Biochemist: The target is the archaeal hydrogenase maturation factor HypA: MHEVSVMADLIEAIKKELERYDVVSVKEVYLIVGKLTNLGSEQLEFAFEIMSKDSILDGSKLTIKEEEIEVRCSQCGYEGPVNNMDIGEESHFSVPILSCPKCGSAVIITAGKSCRVSSIDIEEAD

The starting binder is a nanobody, numbered sequentially along its chain: QVQLVESGGGLVQAGGSLRLSCAASGSVLIIDLAGWYRQAPGKQRELVAAITADGITSYADSVKGRFTISRGNAKNTVYLQMNSLSVEDTAVYYCAALILQPTPDGTGYFNSLYWGQGTQVTVSS

Computed backbone of the complex, before any changes:
Amino acid sequence: MHEVSVMADLIEAIKKELERYDVVSVKEVYLIVGKLTNLGSEQLEFAFEIMSKDSILDGSKLTIKEEEIEVRCSQCGYEGPVNNMDIGEESHFSVPILSCPKCGSAVIITAGKSCRVSSIDIEEAD
Amino acid sequence: QVQLVESGGGLVQAGGSLRLSCAASGSVLIIDLAGWYRQAPGKQRELVAAITADGITSYADSVKGRFTISRGNAKNTVYLQMNSLSVEDTAVYYCAALILQPTPDGTGYFNSLYWGQGTQVTVSS
Repeated sequence: MHEVSVMADLIEAIKKELERYDVVSVKEVYLIVGKLTNLGSEQLEFAFEIMSKDSILDGSKLTIKEEEIEVRCSQCGYEGPVNNMDIGEESHFSVPILSCPKCGSAVIITAGKSCRVSSIDIEEAD
Repeated sequence: QVQLVESGGGLVQAGGSLRLSCAASGSVLIIDLAGWYRQAPGKQRELVAAITADGITSYADSVKGRFTISRGNAKNTVYLQMNSLSVEDTAVYYCAALILQPTPDGTGYFNSLYWGQGTQVTVSS
């Protein structure tokens, strides 16, 4: 999933939601991004700045909260985060292991997949 | 290793023109989203021009009609054509881009944000 395509969809959704209000300006947009999306916060912020230009969102701040991966295991009852695997020797690049960290069974992902606007801070007309 | 390299800056008389280039170096690279920024002494960096992957452009009011951002024939290059320059355009110009790269394991692609080192543009009266 590319940050540019995701940001285009998010901006369209924000503009649609703002139609419900008499908006003078948008001050801040709050975004929740799950780690399983593989979306980079810096890349999303850059895309937001460029793609919001010449719109009601121009000049607003984007604040991103990263959502950790959480799983539930029906085999052993584990609920919580996952382990990571490093790629290569002395690598600083990690990938999540999407199996139960206690028993190794398949899990249900309960958090870390979303990319959504959680709130928008606006200034309304009188 | 991926780098963004700006070129084309220099000294120019007021009313003159310059063309800045920004090229991504490295293996298979596509500039997905790009912007030209500038920073004059004592001022904050500002976005002056931007271009999307499908060629949609935007401009700051201060440069509209005088500057044109474009893509090169290769997908790893963007340009900024600056016409009718004035002393207020004197600044360091930076290229910034999301560059699409293959993942280390070869299973997909990802974007990374890169900034160039900057190129000085000086407009004399």

Structural biologist: Every structure and change in binding here is predicted, not measured.

Biochemist: Is the nanobody a worse binder after Val28→Ile, Ala53→Ser and Ser58→Lys?

Structural biologist: No, it is predicted to bind better, and becomes the baseline. In CDR2, Ser58 rests against the target's Lys53. The longer Lys58 keeps that contact and hydrogen-bonds to the backbone of target Met51 and Lys53. Binder positions 28 and 53 make no lasting contact, so Lys58 is a plausible contributor, though its effect isn't isolated.

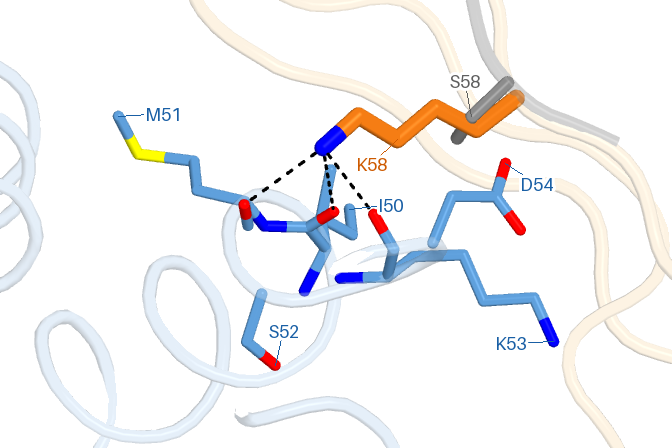
Ser58→Lys beside target Met51 and Lys53, with the old side chain gray, the new one orange and target residues blue. Only one of the repeated predictions is pictured each time, with dashes for its possible hydrogen bonds; some don't hold up in repeat predictions, and the text doesn't count them.

Biochemist: True or false: relative to the baseline, Thr52→Met would favor binding.

Structural biologist: False; it is predicted to disfavor binding strongly. Thr52 in CDR2 has no stable target contact, whereas methionine reaches the target's Met51. That added contact doesn't explain the loss.

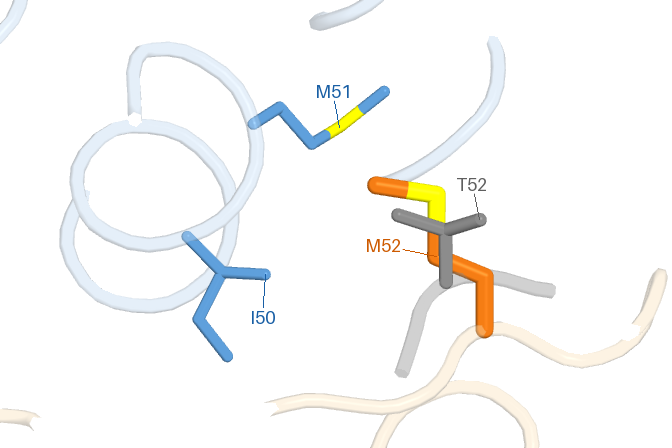
Thr52→Met near target Ile50 and Met51.

Biochemist: How would you rate Asp32→Phe?

Structural biologist: Very harmful to predicted binding. Asp32 in CDR1 only grazes the target's Val4, yet with phenylalanine the complex cannot be modelled reliably. Perhaps a bulky ring fits poorly here.

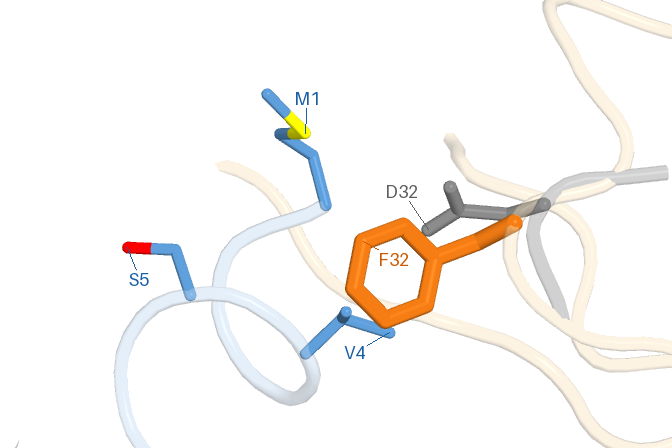
Asp32→Phe laid onto the baseline pose, near target Met1, Val4 and Ser5.

Biochemist: Does Ala50→Tyr make a worse binder?

Structural biologist: Yes, far worse, by prediction. The methyl group of Ala50 in CDR2 sits against the target's Ile50, and the mutant finds no convincing placement. I infer there is too little room for a ring.

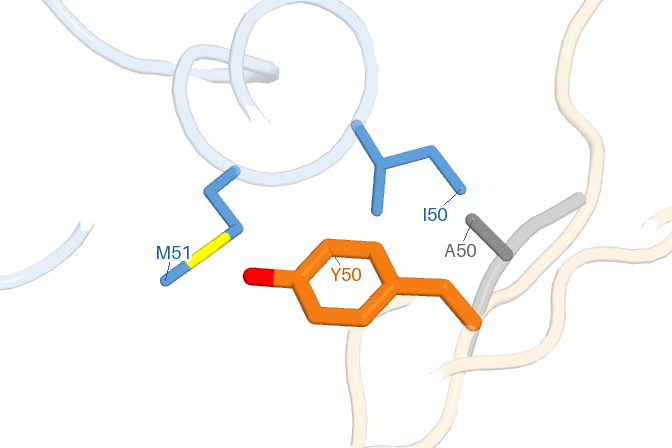
Ala50→Tyr beside target Ile50 and Met51.

Biochemist: True or false: Asp32→Glu with Asp54→Gly would favor binding.

Structural biologist: False; predicted binding falls sharply, with no dependable pose. The binder's Asp32 only brushes target Val4, and its Asp54 has no regular partner, so the contacts offer little explanation. Glutamate keeps the charge but adds length, while glycine could loosen CDR2.

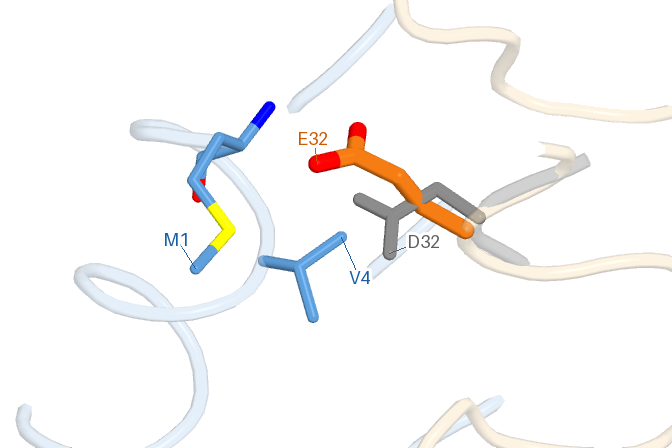
Asp32→Glu laid onto the baseline pose, near target Met1 and Val4.

Biochemist: Rate Asp32→Leu, Leu33→Ser and Ala34→Ile together.

Structural biologist: Very harmful, the prediction says. Leu33 in CDR1 normally nestles among the target's Val4, Phe46, Ala47 and Ile50, a hydrophobic patch that small, polar serine would cover poorly. The mutant docks differently: Leu32 meets target Thr37, Ser33 skims target Val95, and Ile34 loses alanine's faint contact with the patch. No single change can be blamed.

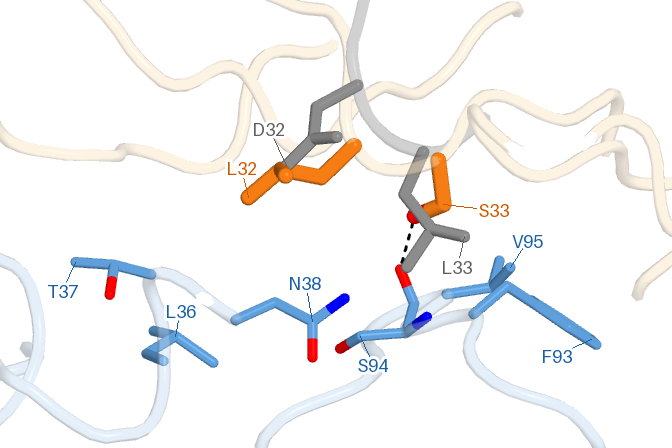
Leu33→Ser and Asp32→Leu near target Thr37 and Val95, with the old binder laid onto the new pose.

Biochemist: Is binding worse after Thr52→Ile, Leu98→Gln and Leu113→Lys?

Structural biologist: Yes, it is computed to be much worse, and the pose is uncertain. In the baseline's CDR3, Leu98 lies against target Gln43 and Phe46, and Leu113 against target Glu42 and Phe46. Polar replacements probably suit that aromatic ring less well, though the change at binder position 52 may also hurt.

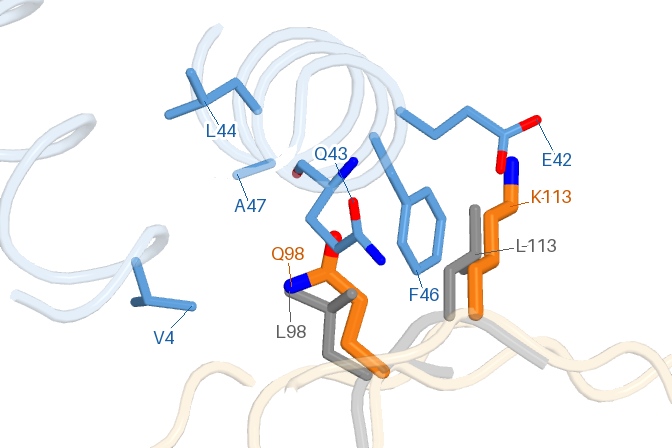
Leu98→Gln and Leu113→Lys around target Glu42, Gln43 and Phe46.

Biochemist: True or false: Ala50→Phe, Ala97→Lys and Ser112→Tyr would favor binding.

Structural biologist: False; they are expected to disfavor it greatly, and no trustworthy pose emerges. All three enlarge small residues: Ala50 against target Ile50, Ala97 just reaching target Phe46, and Ser112 just reaching target Gln43. Crowding is plausible, given how tyrosine alone fares at binder position 50.

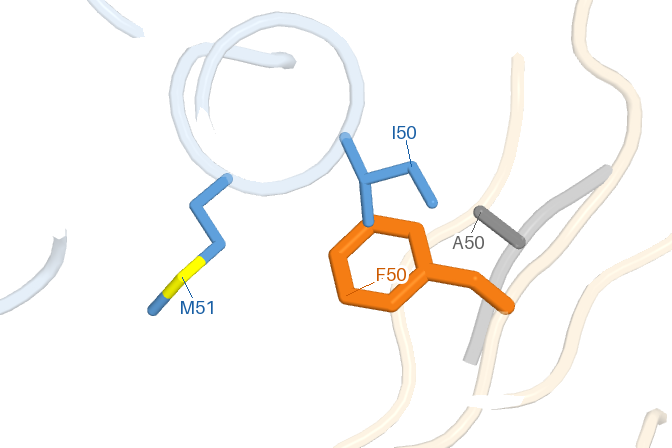
Ala50→Phe beside target Ile50 and Met51.

Biochemist: How do you rate Leu33→Tyr with Tyr59→Asn?

Structural biologist: Harmful to predicted binding. The nanobody moves, and Tyr33 leaves leucine's hydrophobic patch for the target's Val95 and Leu98, hydrogen-bonding to the backbone of target Pro96. Binder position 59 trades glancing contacts with target Lys53 and Asp54 for one with target Met85. Tyrosine may be too large for the original site.

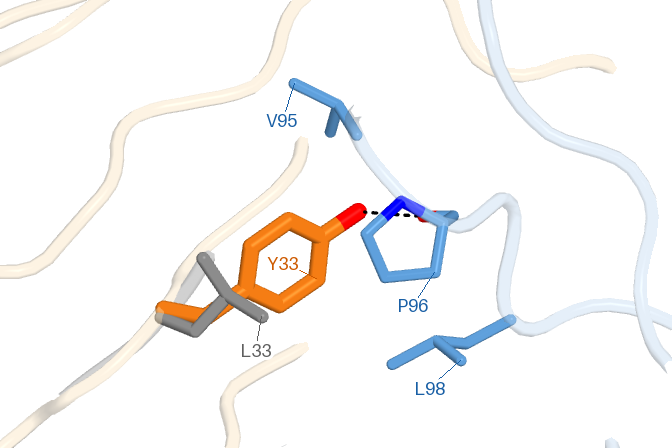
Leu33→Tyr near target Val95, Pro96 and Leu98, with the old binder laid onto the new pose.

Biochemist: Is the mutant with Lys58→Ile and Leu98→Ala a worse binder?

Structural biologist: Yes, much worse, as modelled. Ile58 touches target Ile50 and Lys53, but its side chain cannot make lysine's hydrogen bonds. Ala98 still meets target Phe46 but no longer reaches target Gln43. Either loss could be responsible.

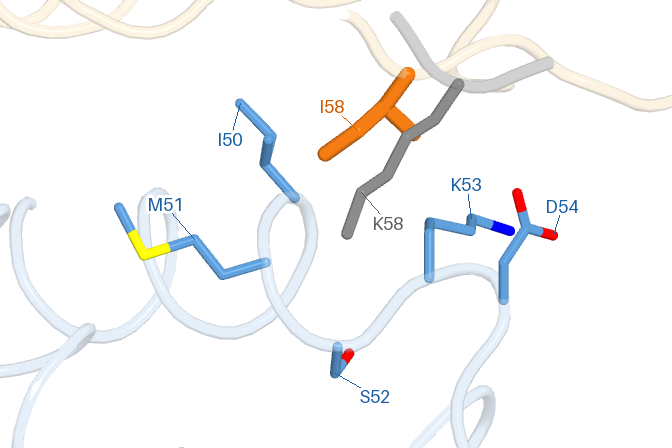
Lys58→Ile beside target Ile50, Met51 and Lys53.

Biochemist: True or false: Thr52→Ser, Ser53→Ala and Asp54→Gly would favor binding.

Structural biologist: False; predicted binding drops steeply. None of these CDR2 positions holds the target, before or after. Elsewhere, binder Asp32 settles against target Val4 and binder Asn111 gains a hydrogen bond to target Glu3, so the contacts don't account for the drop. The loop's own shape may matter.

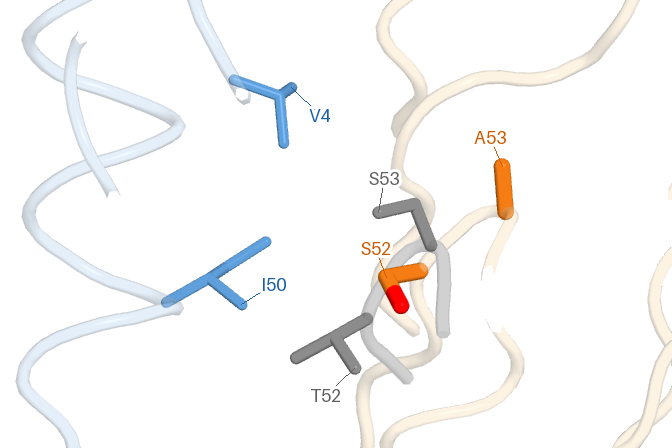
Thr52→Ser and Ser53→Ala, shown with target Val4 and Ile50.

Biochemist: Rate Ser53→Ala with Lys58→Thr.

Structural biologist: Beneficial to predicted binding, so this mutant becomes the baseline. Thr58 exchanges lysine's contacts for a hydrogen bond to the target's Asp54, a good partner for a hydroxyl. Ala53, the starting residue restored, still has no firm contact. Binder Asp32 and Asn111 gain the same contacts as in the previous mutant, so those alone don't ensure improvement.

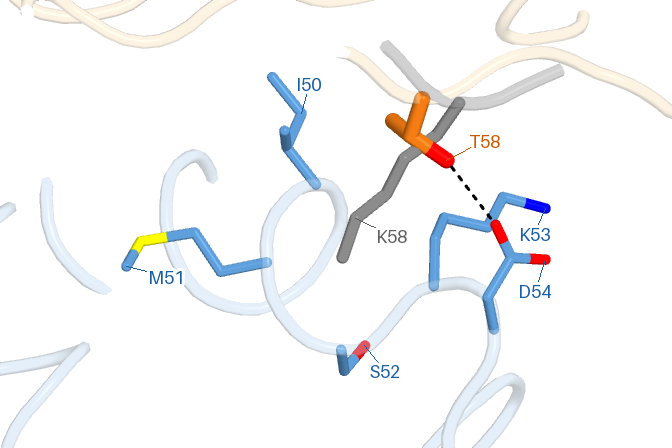
Lys58→Thr beside target Lys53 and Asp54.

Biochemist: Is it a worse binder after Tyr109→Asp?

Structural biologist: No, it is predicted to bind better, and the change joins the baseline. Tyr109 in CDR3 hardly reaches the target's His2, whereas aspartate hydrogen-bonds to it. A carboxylate is a good acceptor for histidine, which probably explains the gain from this lone change.

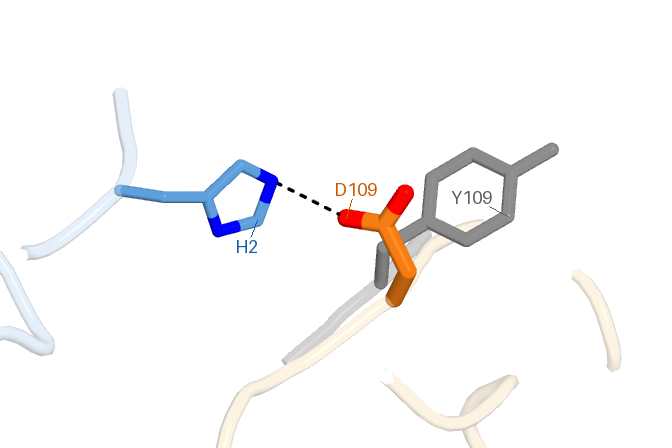
Tyr109→Asp beside target His2.

Biochemist: True or false: Thr58→Asp with Asp109→Thr would favor binding.

Structural biologist: False; the pair is expected to disfavor it. Asp58 leans on target Lys53, but loses threonine's hydrogen bond to target Asp54 and brings a negative charge close to that acid. Thr109 still hydrogen-bonds to target His2. Repulsion seems the likelier cause, though the two changes aren't separated.

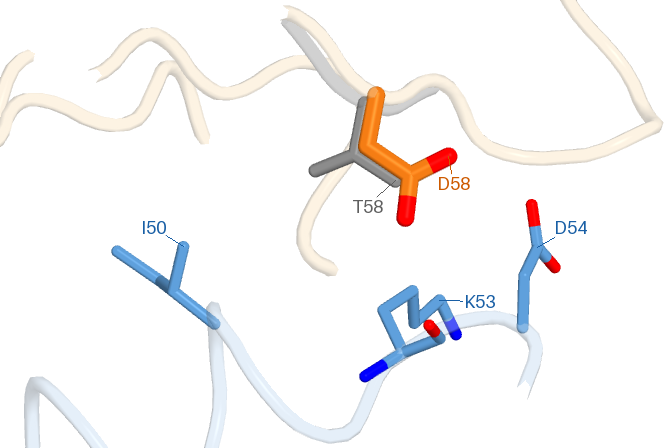
Thr58→Asp near target Ile50, Lys53 and Asp54.

Biochemist: What is your rating of Leu33→Trp with Ala96→Phe?

Structural biologist: Very harmful by prediction, leaving no reliable pose. Binder Leu33 and Ala96 both already touch the target's Phe46, so two large rings probably overfill the space around it.

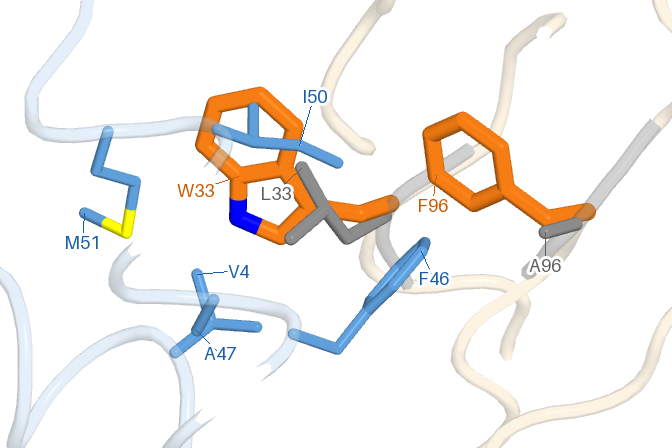
Leu33→Trp and Ala96→Phe laid onto the baseline pose, around target Val4, Phe46 and Ile50.

Biochemist: Do Leu33→Ile and Leu113→His make a worse binder?

Structural biologist: Yes, a far worse one in the prediction. Both keep their target neighbors, and His113 adds a hydrogen bond to target Glu42. Target His2 switches its hydrogen bond from binder Asp109 to Asp32, and binder Thr58 gains contact with target Lys53. These shifts don't readily explain so large a loss; leucine's shape may matter at either position.

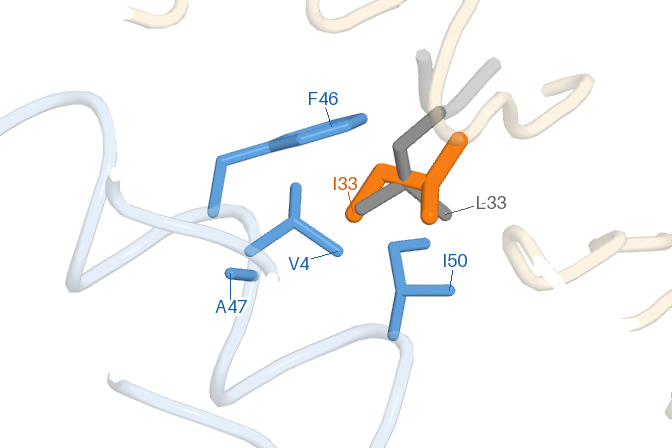
Leu33→Ile among target Val4, Phe46, Ala47 and Ile50.

Biochemist: True or false: Ala96→Met, Ala97→Phe and Leu100→Gln would favor binding.

Structural biologist: False; computed binding is much poorer. In CDR3, Met96 still touches target Phe46 and Gln100 still touches target His2, while Phe97 loses alanine's slight contact with Phe46. Despite new contacts elsewhere, binder Leu33 loses target Phe46 and Ala47, and framework Tyr37 loses its hydrogen bond to target Glu49. The added bulk may wedge the core apart.

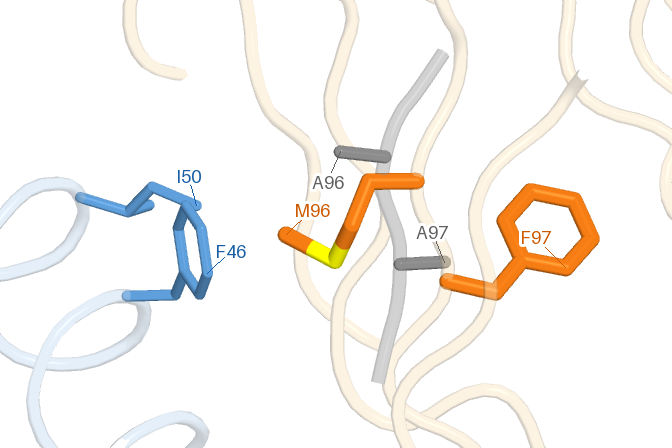
Ala96→Met and Ala97→Phe near target Phe46 and Ile50.

Biochemist: Which design is best overall?

Structural biologist: The one carrying Val28→Ile, Ser58→Thr and Tyr109→Asp, which is predicted to bind far better than the start, in a confidently modelled complex: QVQLVESGGGLVQAGGSLRLSCAASGSILIIDLAGWYRQAPGKQRELVAAITADGITTYADSVKGRFTISRGNAKNTVYLQMNSLSVEDTAVYYCAALILQPTPDGTGDFNSLYWGQGTQVTVSS

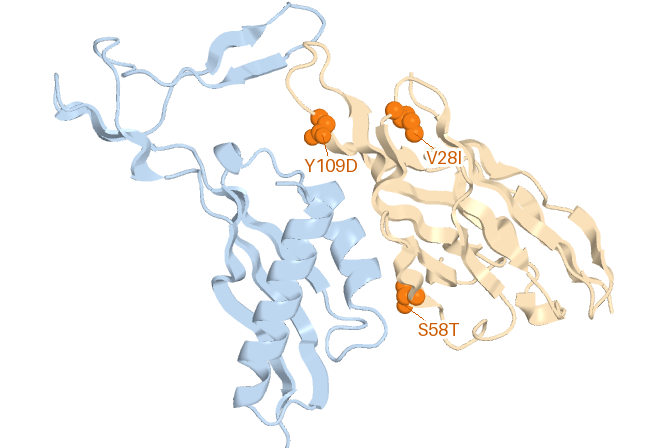
The final complex, with the target pale blue, the binder pale orange and side chains that differ from the start as orange spheres.

Biochemist: So what does this target want from a binder?

Structural biologist: The predictions favor a snug hydrophobic cover over the target's helical face around Phe46 and Ile50. The binder supplies it with leucines at 33, 47, 98 and 113, small alanines at 50 and 96, and Tyr37, which also hydrogen-bonds to target Glu49.

Around that core, they favor short polar partners: aspartate at 109 for target His2, threonine at 58 for target Asp54, and Asn111 for target Glu3 and Gln43. Framework Lys64 also forms a salt bridge with target Asp54, although binder Asp61 puts a like charge nearby.

In the binder, they most clearly disfavor phenylalanine at 32, tyrosine at 50 and methionine at 52. Combined changes also argue against replacing Leu33, Leu98 or Leu113, enlarging Ala96 or Ala97, and placing glycine at 54 or an acid at 58. Overall, they favor leaving the core intact and refining the hydrogen bonds at its rim.